# Learning an Interface: A Minibinder Against a RelE/ParE Family Toxin

The target is a bacterial type II toxin-antitoxin system toxin of the RelE/ParE family, a class of proteins normally held in check by a partner antitoxin. The binder is an 89-residue minibinder built mostly of helices.

Target sequence: MTFRVLFTKKAREMLRSISDRRIRAQIIQRVEKLAEEPEKQGKPLGSELAGYRSIRAVGQRYRIIYRVDRDEVQVLIIAVGIRRDRHRRDVYRLAQRLIQMGLLPPQNGGGQL

Starting binder sequence: NNLSPEERRARMRLKHKLKPLVREFLLRRGAEGGPEGIIAALADYEDFLEELTKFANGKITPVDLVAFMADDLGISLEEIEALFRAAAQ

Predicted complex (target, then binder):
Amino acid sequence: MTFRVLFTKKAREMLRSISDRRIRAQIIQRVEKLAEEPEKQGKPLGSELAGYRSIRAVGQRYRIIYRVDRDEVQVLIIAVGIRRDRHRRDVYRLAQRLIQMGLLPPQNGGGQL
Amino acid sequence: NNLSPEERRARMRLKHKLKPLVREFLLRRGAEGGPEGIIAALADYEDFLEELTKFANGKITPVDLVAFMADDLGISLEEIEALFRAAAQ
Repeated sequence: MTFRVLFTKKAREMLRSISDRRIRAQIIQRVEKLAEEPEKQGKPLGSELAGYRSIRAVGQRYRIIYRVDRDEVQVLIIAVGIRRDRHRRDVYRLAQRLIQMGLLPPQNGGGQL
Repeated sequence: NNLSPEERRARMRLKHKLKPLVREFLLRRGAEGGPEGIIAALADYEDFLEELTKFANGKITPVDLVAFMADDLGISLEEIEALFRAAAQ
């Protein structure tokens, strides 16, 4: 059984906001795979998001939230997640500063080496 | 995971203080995107809770936690600092 994959208006806007067209294409390719067995892919979300599922795309950098409607044989794409930016040096400096300020507990403070 | 009792208590205290602050931040940001934005924010919060629990249990480092907030959740470094400062109050 092949599900029809649809985007909400907001999900389309989120997808269009991604300036790199190759990334948009990779997200679309991943989303199109949800047409087959959408409930056997990704993971279900819990708690306040019961009934929604999520998958990752583009090397785990993007998250796509979707809902399966079995009655309409449709997968509705709700949201396209936030792009990861890797700023390792700045992140490391912030973490060290937070530790020095006593705002973030340090790495394992045990006395063994 | 070899946290001393004091270290574990400190991480648990941070976890309890930081949870509502990050939830509020993500929901306020998500509200700009309407109902779908709120759903995305709640999904981000669920991921944050999993990562924060790993940190509290000693499974990830302090740098890993900050990196997750910056890279995975897309929170600016300025806002991350503000959240930690608020959690300390």

The site on the target combined two kinds of surface. One was strongly basic, with Lys10, Lys43, Arg56, Arg63, Arg83, Arg86, Arg88 and Arg97. The other was nonpolar: Ile65 and Ile78 on the strands, Val91, Leu94, Ala95 and Leu98 on a helix, and Leu103, Leu104 and Pro105 in the tail that follows.

The starting binder met both. On its helix 2, Asp44, Asp47 and Glu50 formed salt bridges with the target's Arg63, Arg56 and Lys43, while Ile39 and Leu42 covered nonpolar surface. On helices 3 and 4, Val63, Val66, Leu77 and Phe84 lay against the target's helix and tail.

Structures and outcomes here are both computed: each verdict reports how a structure prediction model saw the interface, not what a laboratory found. Each trial altered the template, meaning the best design up to that point, and a variant became the new template only if it was predicted to bind better.

## Trial 1: D72P and A88L

Versus the template, the D72P and A88L variant was probably the weaker binder, by a wide margin, so the template stayed. In the template, helix 3 residue Asp72 lightly touched the target's Arg56 and Arg84, and helix 4 residue Ala88 brushed Leu103. The variant's model settled on no dependable pose, so no new contacts could be read. Proline fits poorly inside a helix, which may have contributed, but the two changes were not separated.

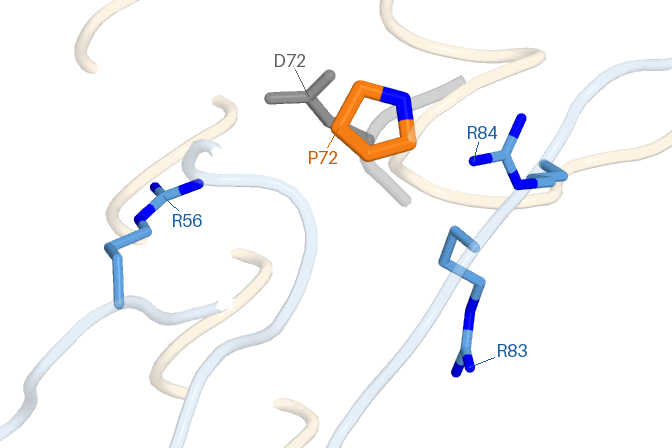
Close-up of D72P with the target's Arg56, Arg83 and Arg84; the old side chain is gray, the new one orange and the target's residues blue. The close-ups each come from a single predicted structure, whose polar contacts are dashed; the text goes by what most predictions agree on, which may be fewer bonds.

## Trial 2: A67W

Predicted binding to the target after A67W was reduced, tentatively, and the template was kept. Ala67, on helix 3, made only slight contact with the target's Arg88 and Val91. Tryptophan offered a large aromatic surface in its place, but the model found no reliable placement for the complex. A plausible inference is that so bulky a side chain did not fit this version of the binder.

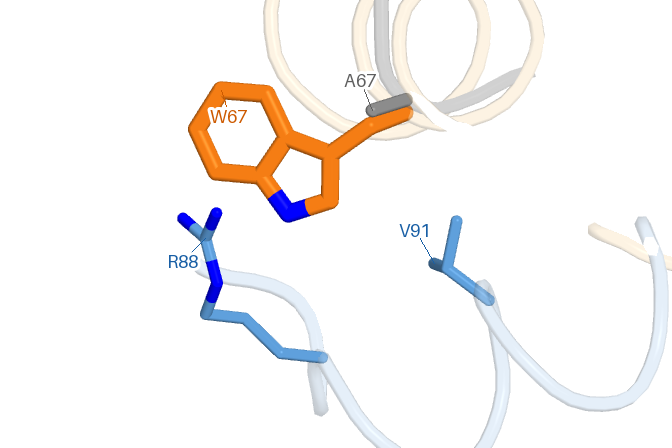
Close-up of A67W with the target's Arg88 and Val91.

## Trial 3: E36Q and L73Y

According to the prediction, the E36Q and L73Y variant bound the target far worse than the template, which therefore remained in place. Glu36, on helix 2, had rested against the target's Lys10 and Ile78; Leu73, on helix 3, had no steady contact with the target. The new pose was too uncertain to interpret. Glutamine removed a negative charge beside a lysine, a likely disadvantage, though L73Y may share the blame.

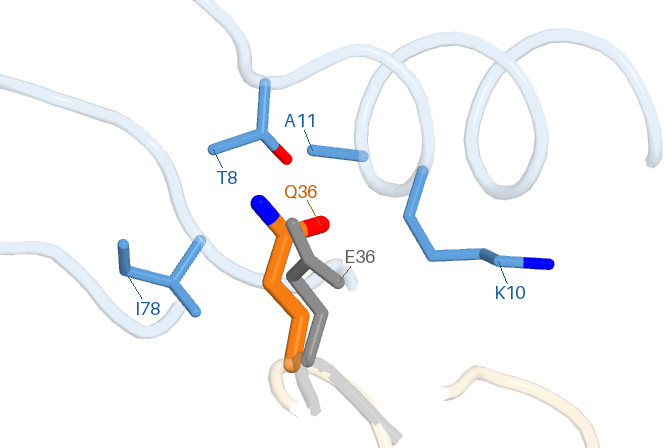
Close-up of E36Q, with the variant laid onto the earlier design's pose, and the target's Thr8, Lys10, Ala11 and Ile78.

## Trial 4: A40L and E46L

Introducing A40L and E46L gave no real shift in predicted binding, and the template did not change. On helix 2, Ala40 had only grazed the target, whereas Leu40 lay against Met14, Ile65, Ala79, Val80 and Gly81. Glu46 had used its side chain to hydrogen-bond to the backbone of the target's Gly46; Leu46 kept only light contacts there. The nonpolar gain may have offset the polar loss.

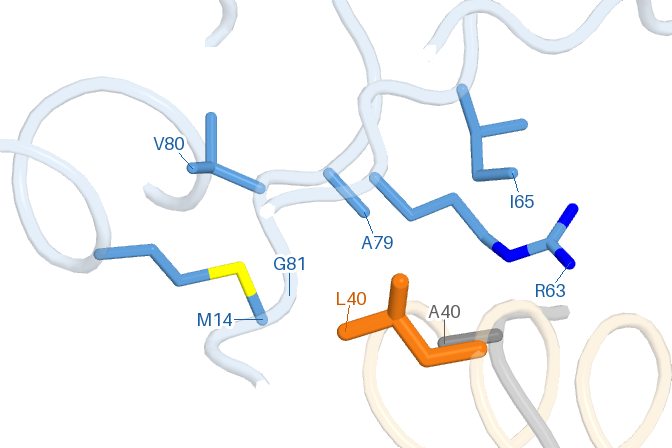
Close-up of A40L with the target's Met14, Arg63, Ile65, Ala79, Val80 and Gly81.

## Trial 5: N2S

Judged against the template, N2S conferred roughly no change in predicted binding, and the template carried on as before. Asn2, in the loop at the binder's start, had no steady partner. Ser2 gained hydrogen bonding to the target's Asn108, including a bond from its own backbone. Small polar contacts at a chain end may simply add little.

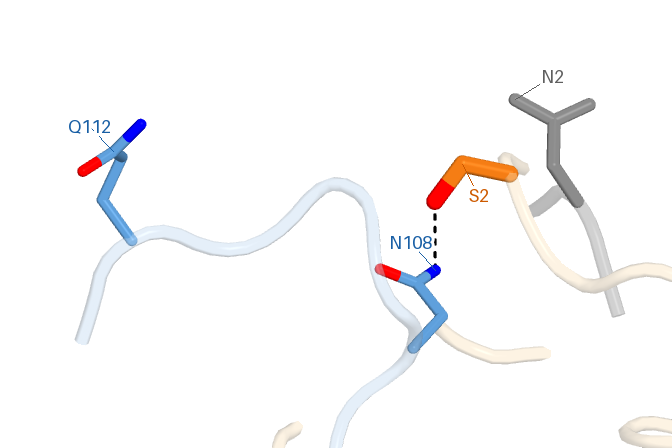
Close-up of N2S with the target's Asn108 and Gln112.

## Trial 6: D71A

With D71A engineered into the binder, the target was predicted to find it a tighter partner, and this variant became the new template. Asp71, on helix 3, had formed a salt bridge with the target's Arg88. Alanine gave that up, and the residue instead made a backbone-to-backbone hydrogen bond with Arg84. Losing a salt bridge on a basic surface would normally look harmful, and the contacts do not fully explain the gain.

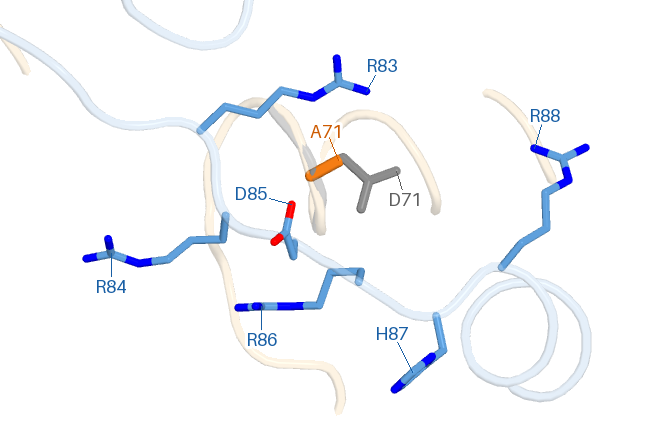
Close-up of D71A with the target's Arg83, Arg84, Asp85, Arg86, His87 and Arg88.

## Trial 7: A71G and F84R

Versus the template, the A71G and F84R variant was probably much the weaker binder, and it was set aside. Ala71 had its backbone bond to the target's Arg84, and Phe84, on helix 4, was buried against Leu98, Leu103 and Leu104. No trustworthy pose emerged for the variant. Placing a charged arginine among three leucines is a likely cause, although A71G was not tested apart from it.

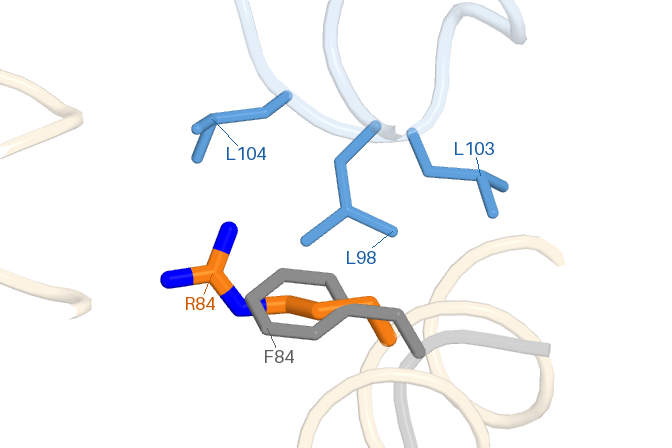
Close-up of F84R with the target's Leu98, Leu103 and Leu104.

## Trial 8: D47E

Predicted binding after D47E was about unchanged, tentatively, so the template stood. Asp47, on helix 2, formed salt bridges with the target's Lys43, Arg56 and Arg63. Glu47 kept the two arginines and lost the lysine. Both side chains are acidic, which probably explains why the exchange was tolerated.

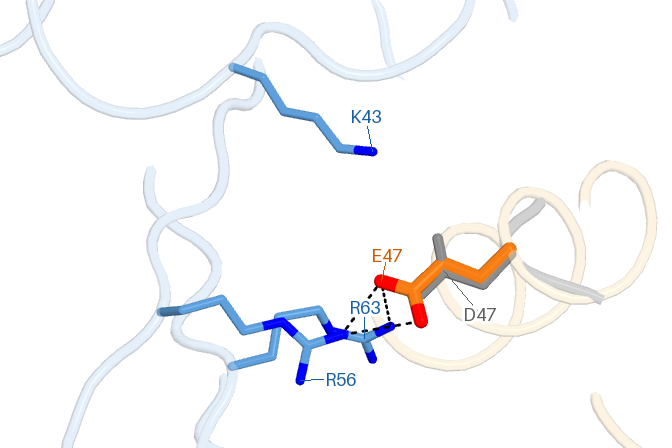
Close-up of D47E with the target's Lys43, Arg56 and Arg63.

## Trial 9: A71D, D72T, I75D and F84E

According to the prediction, the variant with A71D, D72T, I75D and F84E bound the target far worse than the template, and none of the four was retained. The template had Asp72 in a salt bridge with the target's Arg83, Ile75 lightly touching Arg86, and Phe84 against the leucines. The altered complex had no well-defined pose. A charge at position 84 again faced a nonpolar pocket, a probable liability, but four changes at once cannot be untangled.

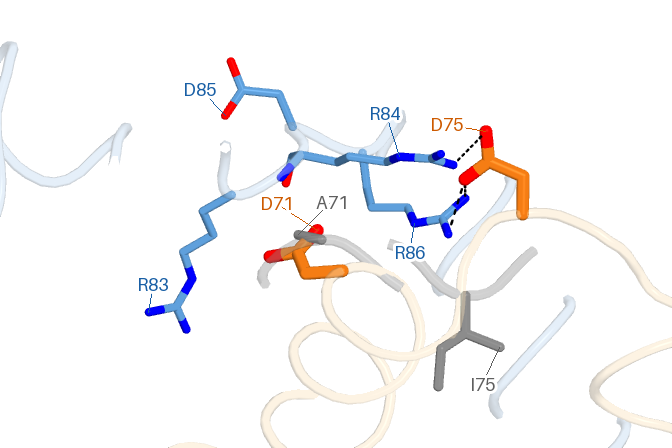
Close-up of A71D and I75D with the target's Arg83, Arg84, Asp85 and Arg86.

## Trial 10: A67W and I75L

Introducing A67W and I75L together brought an improvement in predicted binding, and the pair entered the template. Ala67 had only skimmed the target's Val91; Trp67 spread over Arg86, Arg88 and Val91. Leu75 gained a hydrogen bond from its backbone to Arg86, as did nearby Ala70. Tryptophan's broad aromatic face can suit both arginine and valine. The same A67W had failed in Trial 2, when position 71 was still aspartate and position 75 isoleucine; which difference mattered is unresolved.

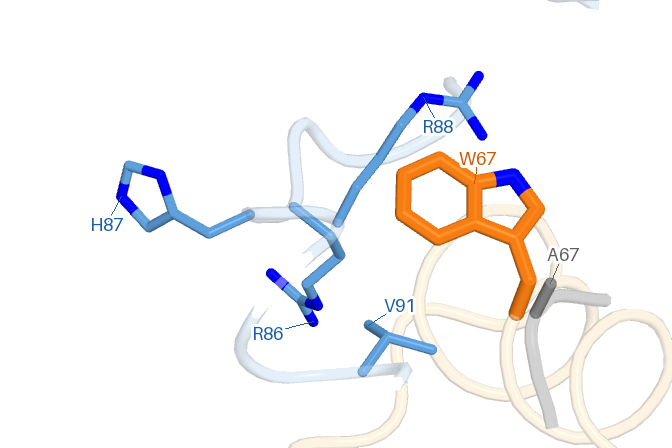
Close-up of A67W with the target's Arg86, His87, Arg88 and Val91.

## Trial 11: R11V

Judged against the template, R11V conferred improved predicted binding to the target, and it was carried forward. Arg11, on helix 1, had touched the target's Pro105 and hydrogen-bonded through its side chain to the backbone of Pro106. Val11 lost that bond but kept Pro105, while the binder's Phe55 picked up contacts with Gln107. A small nonpolar side chain probably suits a proline-rich tail better than a charged one.

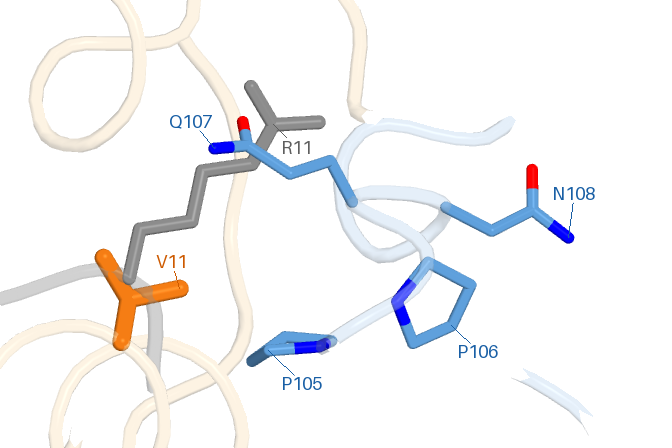
Close-up of R11V with the target's Pro105, Pro106, Gln107 and Asn108.

## Trial 12: A43V

With A43V in the binder, the target was predicted to find it a looser partner, and the template was left alone. Ala43, on helix 2, had met only the target's Ile65. Val43 reached Leu45, Leu49, Arg63 and Ile65, yet other contacts slipped: Asp47 lost its salt bridge with Arg56, and Ile39 lost Leu49. The extra bulk may have cost more in its surroundings than it gained.

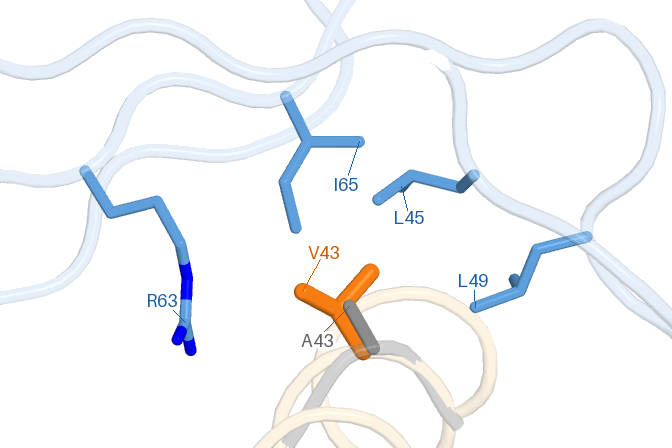
Close-up of A43V with the target's Leu45, Leu49, Arg63 and Ile65.

## Trial 13: D47E

Versus the updated template, the D47E variant was probably about an equally good binder, so nothing was adopted. The change repeated Trial 8 in a binder that now carried Trp67, Leu75 and Val11. Glu47 again held the target's Arg56 and Arg63 and released Lys43. Preserving the negative charge again seems the simplest explanation.

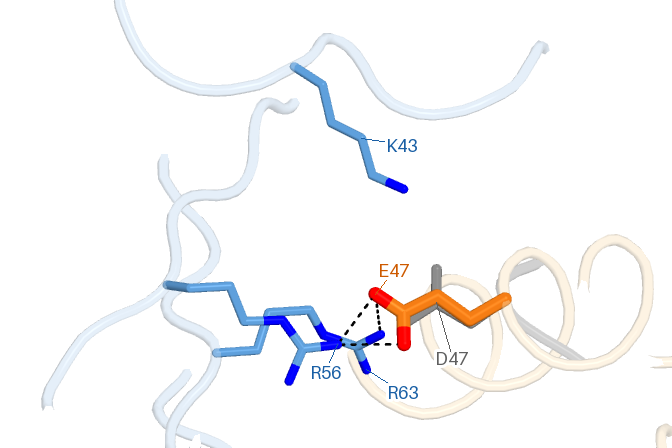
Close-up of D47E with the target's Lys43, Arg56 and Arg63.

## Trial 14: G37D, A43V, D47E and A88K

Predicted binding after G37D, A43V, D47E and A88K was improved, tentatively, and all four joined the template. Gly37 had touched nothing steadily; Asp37 formed a salt bridge with the target's Lys10. Val43 made the same broad contacts as in Trial 12, but here Glu47 held both Arg56 and Arg63. Lys88 lay against Leu103, which Ala88 had hardly reached. Opposite charges at Asp37 and Lys10 offer a plausible source of the gain, but no trial isolated it.

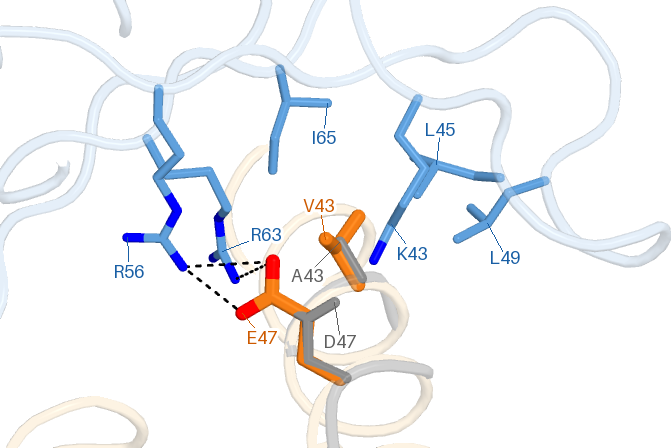
Close-up of A43V and D47E with the target's Lys43, Leu45, Leu49, Arg56, Arg63 and Ile65.

## Trial 15: S76A

According to the prediction, the S76A variant bound the target about as well as the template, which was retained. Ser76, in the loop before helix 4, only lightly touched the target's Arg86, and Ala76 did the same. With so slight a contact, losing the hydroxyl probably mattered little.

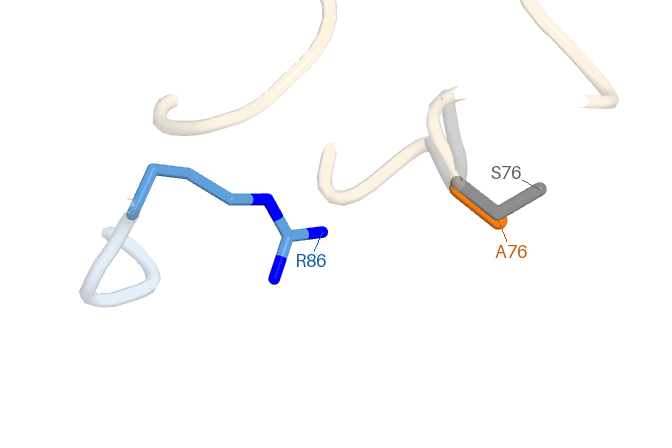
Close-up of S76A with the target's Arg86.

## Trial 16: R23N and E36I

Introducing R23N and E36I led to a decline in predicted binding, and both were dropped. Arg23, on helix 1, had a salt bridge with the target's Glu48, which Asn23 could not replace. Ile36 still touched Lys10 and Ile78, as Glu36 had, but without a negative charge to offer the lysine. Lost charge pairing is the likely theme, though the share of each change is unknown.

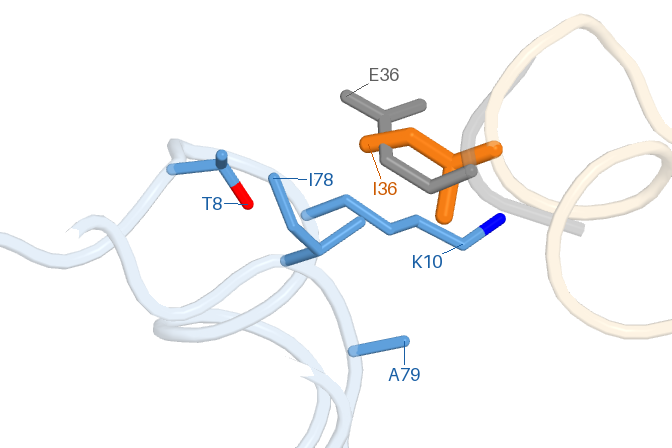
Close-up of E36I with the target's Thr8, Lys10, Ile78 and Ala79.

## Trial 17: L42M and K88Q

Judged against the template, L42M and K88Q conferred little or no change in predicted binding, and the template persisted. Met42 kept Leu42's contacts with the target's Glu48 and Leu49, and Gln88 stayed against Leu103 as Lys88 had. Arg23's salt bridge with Glu48 disappeared from the model without a visible penalty. Similar size and polarity at the changed positions probably account for the tie.

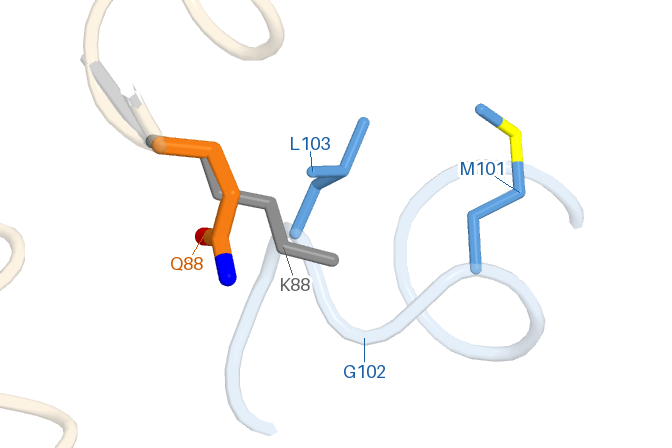
Close-up of K88Q with the target's Met101, Gly102 and Leu103.

## Trial 18: L14I and A40V

With L14I and A40V built in, the target was predicted to find the binder an essentially unchanged partner, so the template was not replaced. Ile14, on helix 1, stayed against the target's Pro105 just as Leu14 had. Val40 added only a light touch on Ala79 to those on Arg63 and Ile65. Both changes swapped one nonpolar side chain for another, which fits the flat result.

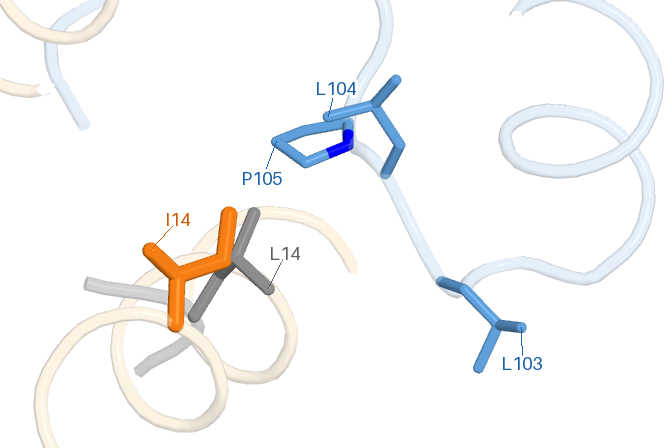
Close-up of L14I with the target's Leu103, Leu104 and Pro105.

## The final design

The best design was the template set in Trial 14, carrying R11V, G37D, A43V, D47E, A67W, D71A, I75L and A88K. It was predicted to bind far better than the starting binder.

Final binder sequence: NNLSPEERRAVMRLKHKLKPLVREFLLRRGAEGGPEDIIAALVDYEEFLEELTKFANGKITPVDLVWFMAADLGLSLEEIEALFRAAKQ

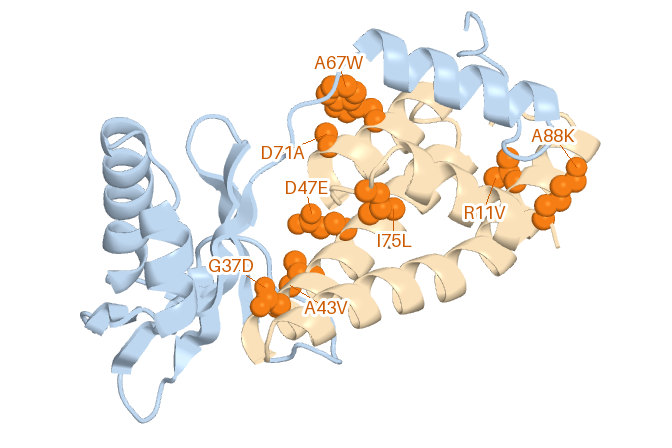
The whole final complex, with the target pale blue, the binder pale orange and the side chains that differ from the start shown as orange spheres.

## What this target wants from a binder

The predictions favor acidic side chains on helix 2, facing the target's basic patch. Position 47 accepted either aspartate or glutamate opposite Arg56 and Arg63. Glutamate at 36 looks worth keeping near Lys10, since both uncharged replacements came with losses, though always beside another change. Aspartate at 37 is promising for the same lysine but was never tested alone. Acidity is not a rule for the whole surface, however: alanine was favored over aspartate at 71.

Against the target's nonpolar helix and tail, the predictions favor nonpolar side chains. Phenylalanine at 84 sits among Leu98, Leu103 and Leu104, and both variants that put a charge there fared much worse, in company with other changes. Valine at 11 suits Pro105, and leucine or isoleucine serves at 14. Val63 and Val66 fill similar roles but were never varied.

Some positions depend on their surroundings. Tryptophan at 67 helped only alongside leucine at 75 and alanine at 71, and valine at 43 only alongside three other changes. Positions 40, 76 and 88 appear forgiving of modest substitutions.

What to avoid, on this evidence, is charge in the leucine pocket, loss of negative charge near Lys10 and, more tentatively, proline within helix 3. A longer list of contacts is also no guarantee: Val43 alone touched more of the target and was still predicted to bind less well.